User: The target is the low molecular weight phosphotyrosine protein phosphatase from Propionibacteriales.

Target sequence: MTETHVPTVVFACVRNGGRSVAARLLTEHYARGRVLALSAGTQPGEHIHPEVAEVLEKLGLDTSQEHPKLLTTEMIAGSDLAITLGCGEECPYVPGVTYRDWPVDDPGGQEEETVRRIVADLDRRVRDLLQELAPDLPLSPPVVRAG

Starting minibinder: QKKRKYFQASMVYKRPDDDDDDEIIFYIHLIYDPETGRARVQYYFGGYDDGSNGLIKNAEELEELARKILESHNKRLEKRGYRMVEMKEEEYEQ

Here is the predicted structure of the unmutated complex.
């Protein structure tokens, strides 16, 4: 898994407008260059989901540079780990890459409280992932407090 | 006044066992702003830029980080049969 000096993860969902973007931004927030995160979609939409962007911005995560993009075999081939968030059937297979599925609810079209709960789930999973990929990386306090 | 420091690089690859002549491009662009003490990493690995607002490196650490990212990426691709056909790097201040 960690044969490389800079671990790299690709997070993929269907639209690249919710779960994968949130996971990527959370990873960037904690890892500060020690672990790289990409996000993509198997059928990318035109925009980040506004309800997701709003929650992420309120938590201090900047979504202004995020845009949905197509998941490619090259993104996967250049990563140590591919994490699927609701798109497993459509995710291209690349030999030699580790795949993992995170069964996280789809925030698209959901009210703020539901979106916050989904982001909190991702926050916990990302923090656990970073302890695995970079065990010597001290993590700042959780972006989403217990709730 | 201190100037922003930049490092950028691209690596161009051919896919393994592919009849398609298309090349793929992997690109990294690191920006350090000494007035704010912030570094930003932009990278493109077969998609659009995915940036980081990670802090906190002086210019020498930024280049070192960039080279580690490129080396790590290249090792993964070569292990998986991709063949690099071109590499370019540039370092500058503005």
């Amino acid at each position: 898994m960690t044969e490389t000096h800079v671990p790299t993860v690709v997070f993929a969902c269907v639209r690249n407008g919710g779960r994968s973007v949130a996971a990527r931004l959370l990873t960037e927030h904690y890892a500060r260059g020690r672990v790289l995160a990409l996000s993509a979609g198997t059928q990318p939409g035109e925009h980040i989901h506004p309800e997701v962007a709003e929650v992420l911005e309120k938590l201090g995560l900047d979504t202004s540079q995020e845009h949905p993009k197509l998941l490619t075999t090259e993104m996967i081939a250049g990563s140590d780990l591919a994490i699927t968030l609701g798109c497993g059937e459509e995710c291209p297979y690349v030999p030699g890459v580790t795949y993992r599925d995170w069964p996280v609810d789809d925030p698209g079209g959901q009210e703020e409280e539901t979106v916050r709960r989904i982001v909190a789930d991702l926050d916990r999973r990302v923090r656990d992932l970073l302890q695995e990929l970079a065990p010597d990386l001290p993590l700042s306090p959780p972006v989403v407090r217990a709730g | 006044q201190k100037k922003r420091k930049y490092f950028q690089a691209s690596m161009v690859y051919k896919r393994p066992d592919d009849d398609d002549d298309d090349e793929i491009i992997f690109y990294i662009h690191l920006i350090y702003d000494p007035e704010t003490g912030r570094a930003r990493v932009q990278y493109y690995f077969g998609g659009y830029d995915d940036g980081s607002n990670g802090l906190i490196k002086n210019a020498e650490e930024l280049e070192e980080l960039a080279r580690k990212i490129l080396e790590s990426h290249n090792k993964r691709l070569e292990k998986r049969g991709y063949r690099m056909v071109e590499m370019k790097e540039e370092e500058y201040e503005q």

Expert: All structures and outcomes here come from computational prediction, with no experimental check.

User: The first trial mutates the binder with Ser52Asn and Arg80Met. Ser52 touches target Glu28, while Arg80 hydrogen-bonds to the target backbone at Ala77, Ser79 and Gly96. What happens?

Expert: Predicted binding is much weaker. The binder has no reliable placement, so new contacts cannot be read. Methionine cannot replace arginine's hydrogen bonds, but either mutation could be responsible.

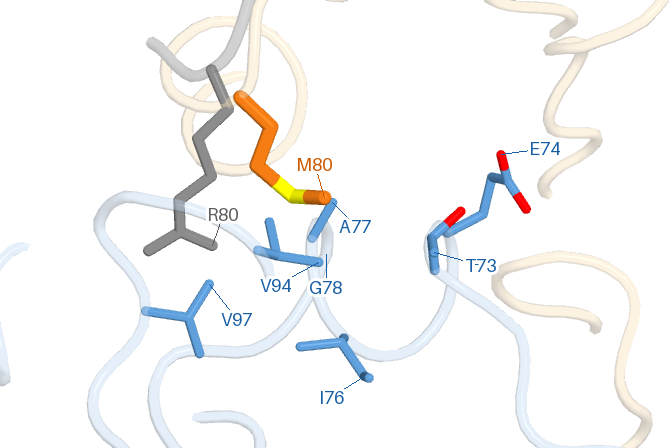
Arg80Met, overlaid on the starting pose near target Ala77 and Val97, with the old side chain gray, the new orange and target residues blue. The close-ups each come from a single predicted structure, whose polar contacts are dashed; the description keeps to bonds found in a majority of the models.

User: What about Asp50Asn with Arg80Lys? Asp50, on a binder strand, forms salt bridges with target Arg24 and Lys69 but lies near Glu66.

Expert: Computed binding is about unchanged, so the starting design remains the parent sequence. Asn50 has no lasting contact. Lys80 keeps the hydrogen bond to target Ala77 and rests against Val97, suggesting that another long, positive side chain can partly substitute.

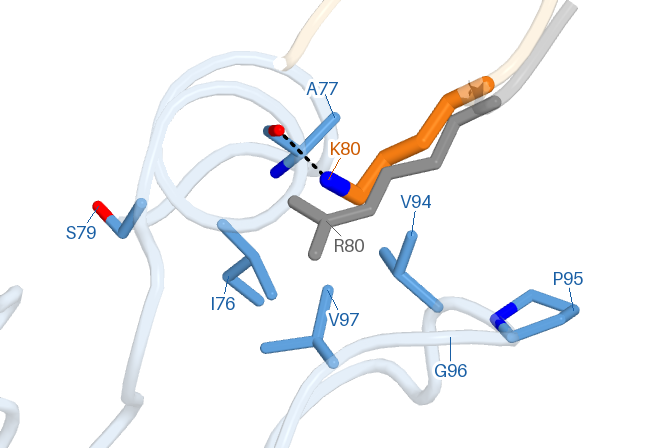
Arg80Lys near target Ala77, Gly96 and Val97.

User: Next come Asp50Glu and Arg76Gln. From the binder's helix, Arg76 hydrogen-bonds to target Val6, Thr8 and Gly78 and pairs with Asp80.

Expert: Computed binding goes down sharply. Glu50 only grazes target His67 and Lys69. Gln76 still touches target Gly78 and hydrogen-bonds to Asp80, but lacks arginine's charge and reach. Losses at either position could explain the drop.

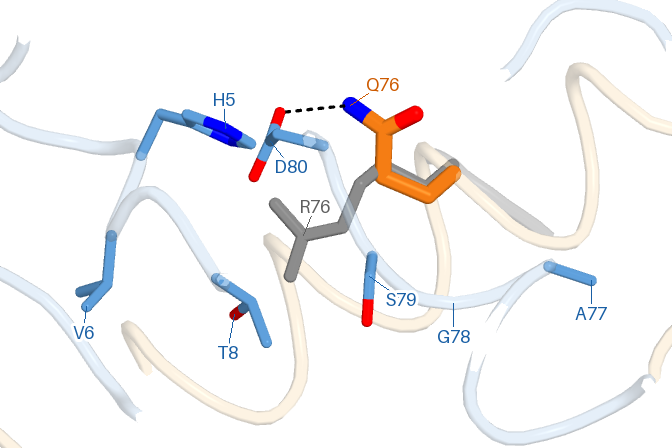
Arg76Gln near target Val6, Thr8, Gly78 and Asp80.

User: And Arg15Leu with Gly51Pro? Arg15, in a binder loop, forms a salt bridge with target Glu74, and Gly51's backbone hydrogen-bonds to target Arg24.

Expert: This pair makes predicted binding far weaker. Leu15 loses hold of the target, while Pro51 keeps the backbone bond. The missing charge pair may matter, as may proline's rigidity.

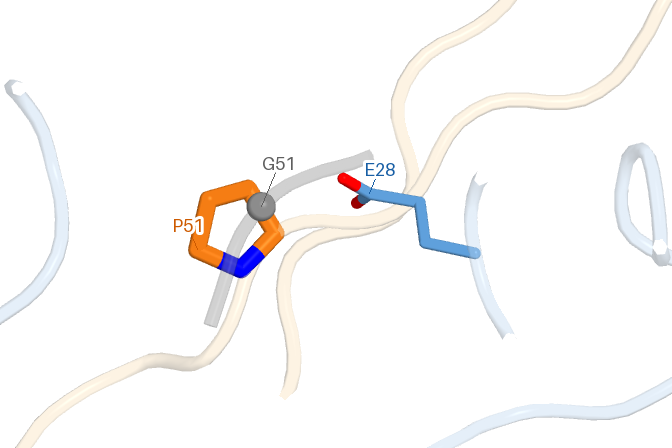
Gly51Pro near target Glu28.

User: How do Ile69Ala and Leu77Met fare? On the binder's helix, Ile69 meets target Val6 and Leu36, and Leu77 meets target Ala77 and Gly78.

Expert: Predicted binding is weaker. Met77 keeps both partners, but Ala69 reaches only target Val6. Reduced hydrophobic contact is a plausible cause, though neither mutation is tried alone.

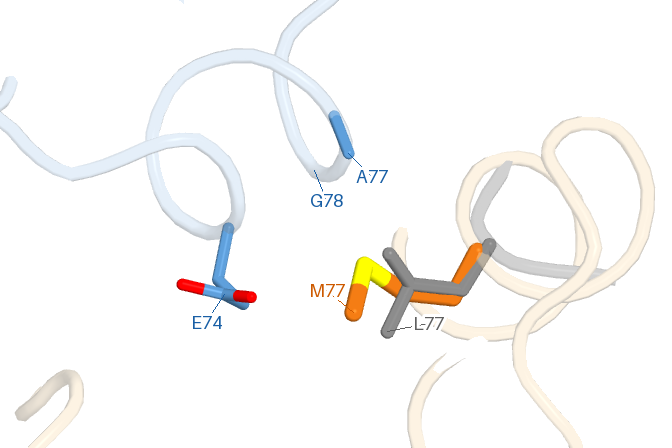
Leu77Met near target Glu74, Ala77 and Gly78.

User: What does Ser52Pro do? Ser52 rests on target Glu28 and hydrogen-bonds to it through the backbone.

Expert: It leaves computed binding roughly level and is not kept. Pro52, lacking a backbone NH, loses that bond and lies against target Arg32 and Gly33. Binder Asp49 gains a salt bridge to target Arg24, while binder Tyr48 and Asp50 lose some packing. These shifts may cancel.

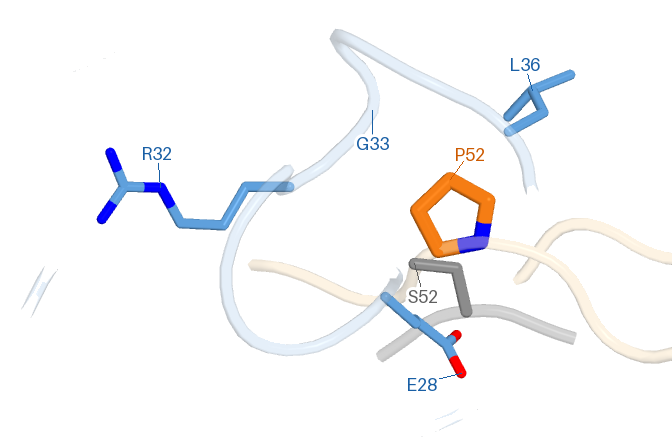
Ser52Pro near target Glu28, Arg32, Gly33 and Leu36.

User: And Gly46Ala, at a binder loop position with no consistent target contact?

Expert: There is no appreciable change in predicted binding. Ala46 finds no steady partner either, so its methyl group seems to add little. The parent sequence stays.

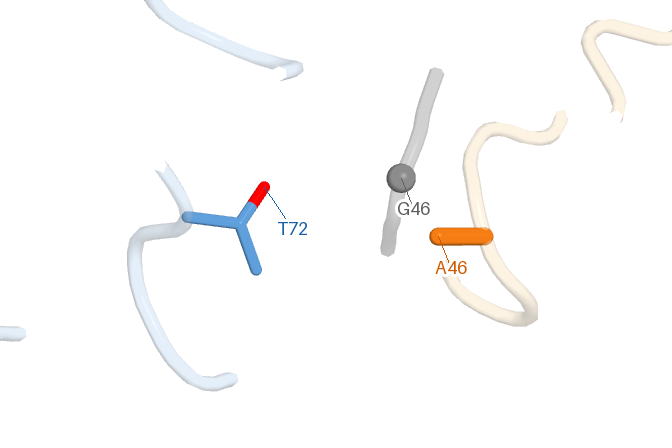
Gly46Ala near target Thr72.

User: Suppose Ser52Pro comes with Gly54Val. Ser52 contacts target Glu28, and Gly54, on the same binder strand, just brushes target Arg32.

Expert: Computed binding goes up substantially, and this becomes the parent sequence. Pro52 sits against target Glu28 and Leu36, and Val54 against Arg32. Binder Asp49 again pairs with target Arg24. Since Ser52Pro alone is neutral, Val54 makes the difference, at least alongside proline. Valine probably steadies the strand and offers a nonpolar surface to arginine's long side chain.

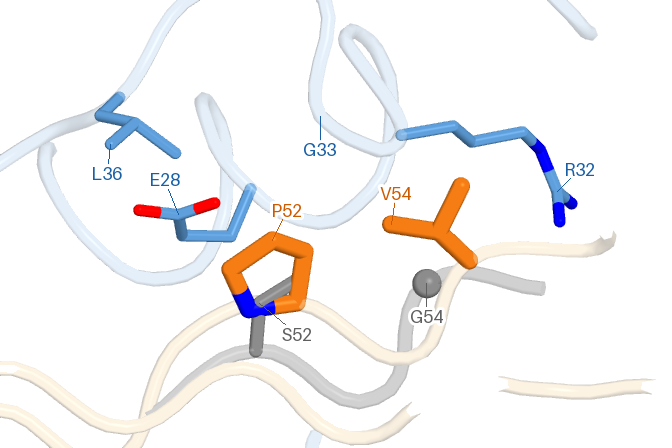
Ser52Pro and Gly54Val near target Glu28, Arg32, Gly33 and Leu36.

User: What follows from Tyr48Lys? In this parent sequence, Tyr48's backbone hydrogen-bonds to target Lys69.

Expert: Computed binding goes down. Lys48 hardly contacts target Lys69, and the bond is gone. Charge repulsion, or losing a ring that supports the strand, could be why.

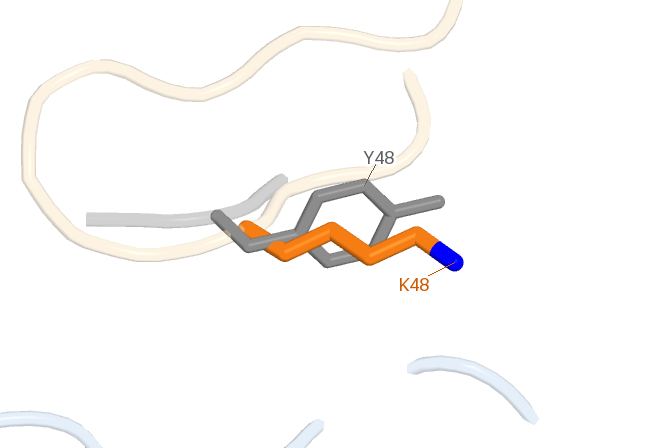
Tyr48Lys, with no target residue near enough to draw.

User: How about Asp50Asn alone? Asp50 now touches target Gln65 and makes a backbone hydrogen bond to target Arg24.

Expert: Predicted binding is stronger, and Asn50 joins the parent sequence. The contacts are the same, so they do not explain the gain. Unlike in the second trial, Asp50 has no salt bridges to lose, and removing an unpaired charge beside binder Asp49 may help.

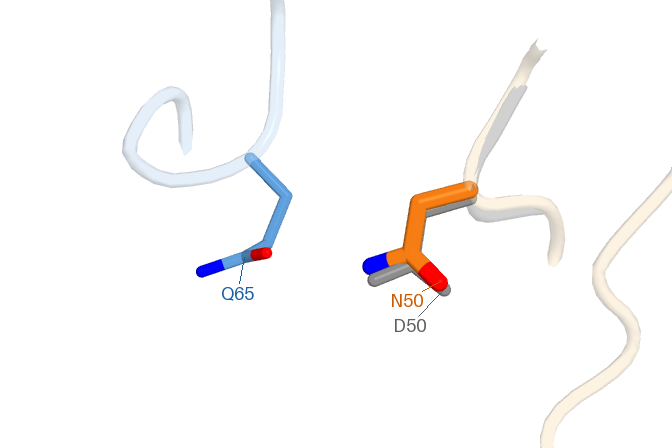
Asp50Asn near target Gln65.

User: Then Asp49Gly? Asp49 forms salt bridges with target Arg24 and Lys69, though it also lies near Glu66.

Expert: The result is much weaker predicted binding. Gly49 merely skims target Leu38, and the backbone bonds from binder Gly46 to target Thr72 and binder Tyr48 to target Lys69 disappear. The aspartate likely anchors this stretch between two positive charges.

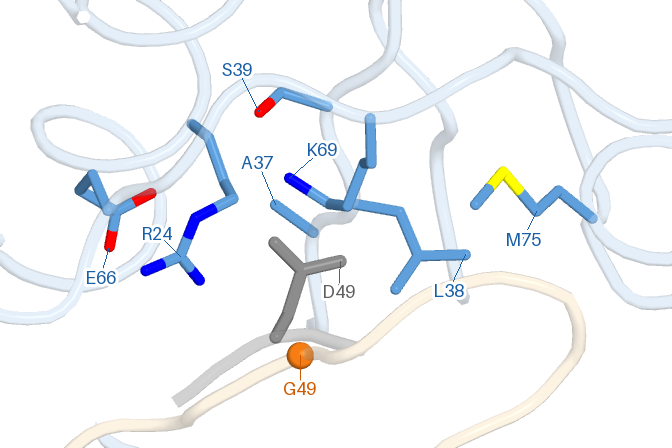
Asp49Gly near target Arg24, Leu38, Glu66 and Lys69.

User: What if Asp49Gly is paired with Arg80Leu? Asp49 has those salt bridges, and Arg80 has its hydrogen bonds to the target backbone.

Expert: Computed binding goes down steeply. Gly49 makes no stable contact, and Leu80 only rests on target Ala77. Asp49Gly alone already causes a large drop, so leucine's share is unclear.

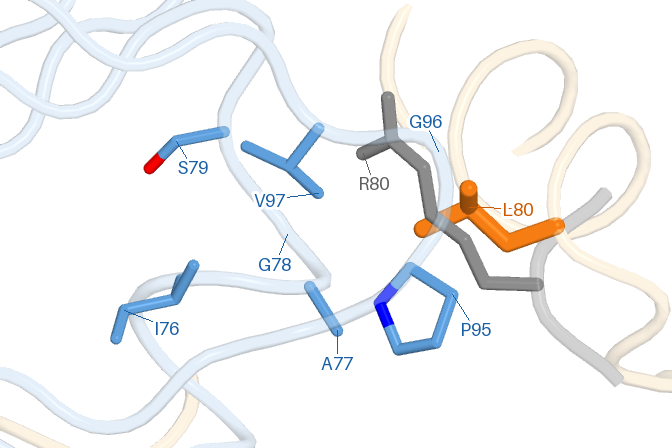
Arg80Leu near target Ala77, Ser79, Gly96 and Val97.

User: And Phe45Trp with Asp49Ala? Phe45 lightly touches target Leu36, Leu38, Glu74 and Met75, while Asp49 bridges target Arg24 and Lys69.

Expert: Predicted binding is far weaker. Trp45 lies against target Glu74 and Met75 and hydrogen-bonds to the Glu74 backbone, but Ala49 only brushes target Leu38. Alanine, like glycine, cannot form the salt bridges, which is the likely problem. Tryptophan's own effect is unknown.

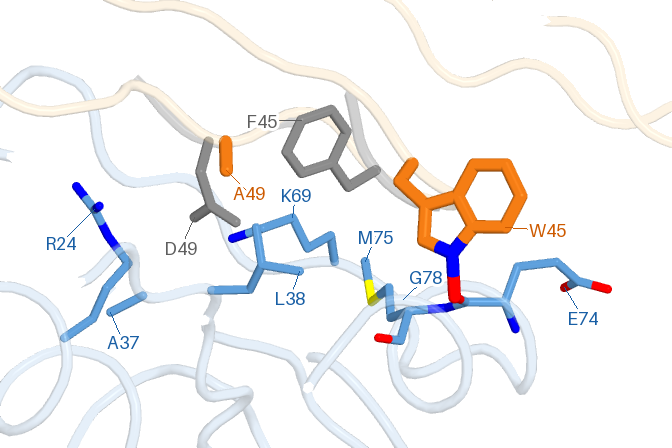
Asp49Ala and Phe45Trp near target Arg24, Leu38, Lys69, Glu74 and Met75.

User: What about Lys79Arg? Lys79, on the binder's helix, has no regular target partner.

Expert: Computed binding goes down a long way. Arg79 scarcely reaches target Glu3, while binder Tyr48, Asn50 and Pro52 each lose a contact. The local contacts do not explain so large an effect.

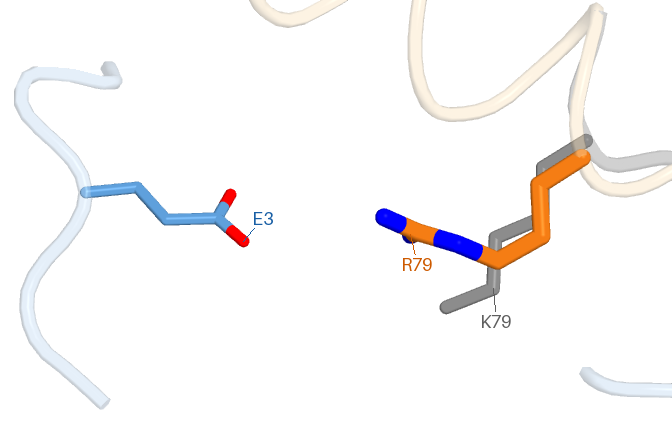
Lys79Arg near target Glu3.

User: And His73Phe with Arg80Leu? His73 lies against target Gly78, and Arg80 hydrogen-bonds to the target backbone nearby.

Expert: Together they make predicted binding much weaker. Phe73 still meets target Gly78. Leu80 touches target Ala77 and Gly96 without hydrogen bonds, and binder Asp49 loses its salt bridge to target Lys69. Losing polar groups beside exposed backbone may be costly, but the two mutations cannot be separated.

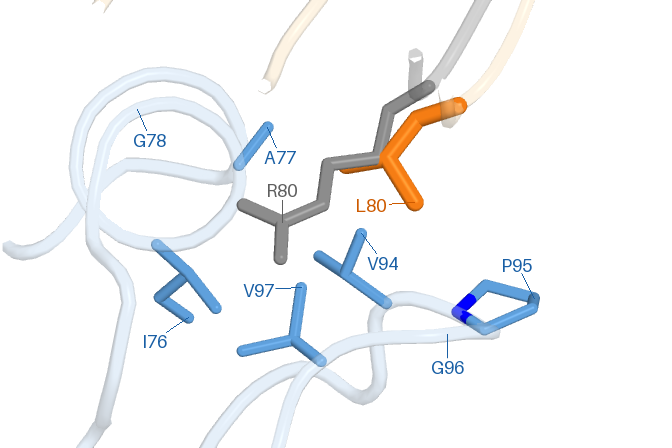
Arg80Leu near target Ala77, Gly96 and Val97.

User: Which design comes out best overall?

Expert: The one carrying Asp50Asn, Ser52Pro and Gly54Val, whose predicted binding is much stronger than the starting design's.

Its sequence: QKKRKYFQASMVYKRPDDDDDDEIIFYIHLIYDPETGRARVQYYFGGYDNGPNVLIKNAEELEELARKILESHNKRLEKRGYRMVEMKEEEYEQ

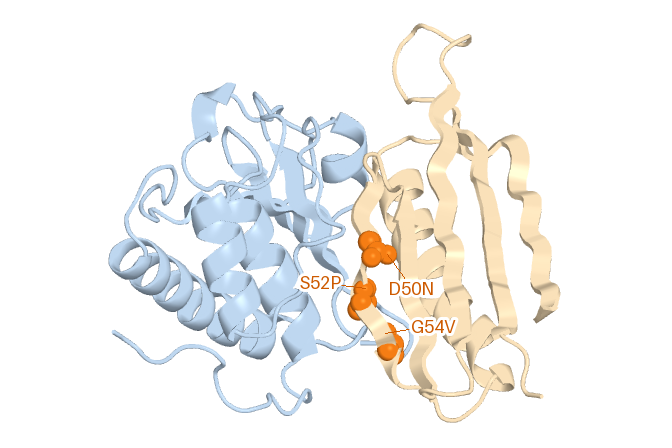
The whole final complex, with the target pale blue, the binder pale orange and the changed side chains as orange spheres.

User: What does this target want from a binder?

Expert: Along the binder's strand, the predictions favor aspartate at 49, between target Arg24 and Lys69, and neutral asparagine at 50 once Asp49 holds those charges. They favor valine at 54 against target Arg32, together with proline at 52, and tyrosine over lysine at 48.

For the binder's helix, the evidence comes mostly from paired mutations. It points to a sizable hydrophobic residue at 69 against target Val6 and Leu36, arginine at 76 for target Asp80 and nearby backbone, and arginine or possibly lysine at 80 for the backbone around target Ala77. Binder Arg15, pairing with target Glu74, also appears worth keeping, and binder Tyr43, never mutated, covers target Leu36 and Leu38.

The predictions disfavor glycine at 49 and arginine at 79. Less certainly, they argue against alanine at 49 or 69 and against replacing the interface arginines with uncharged side chains.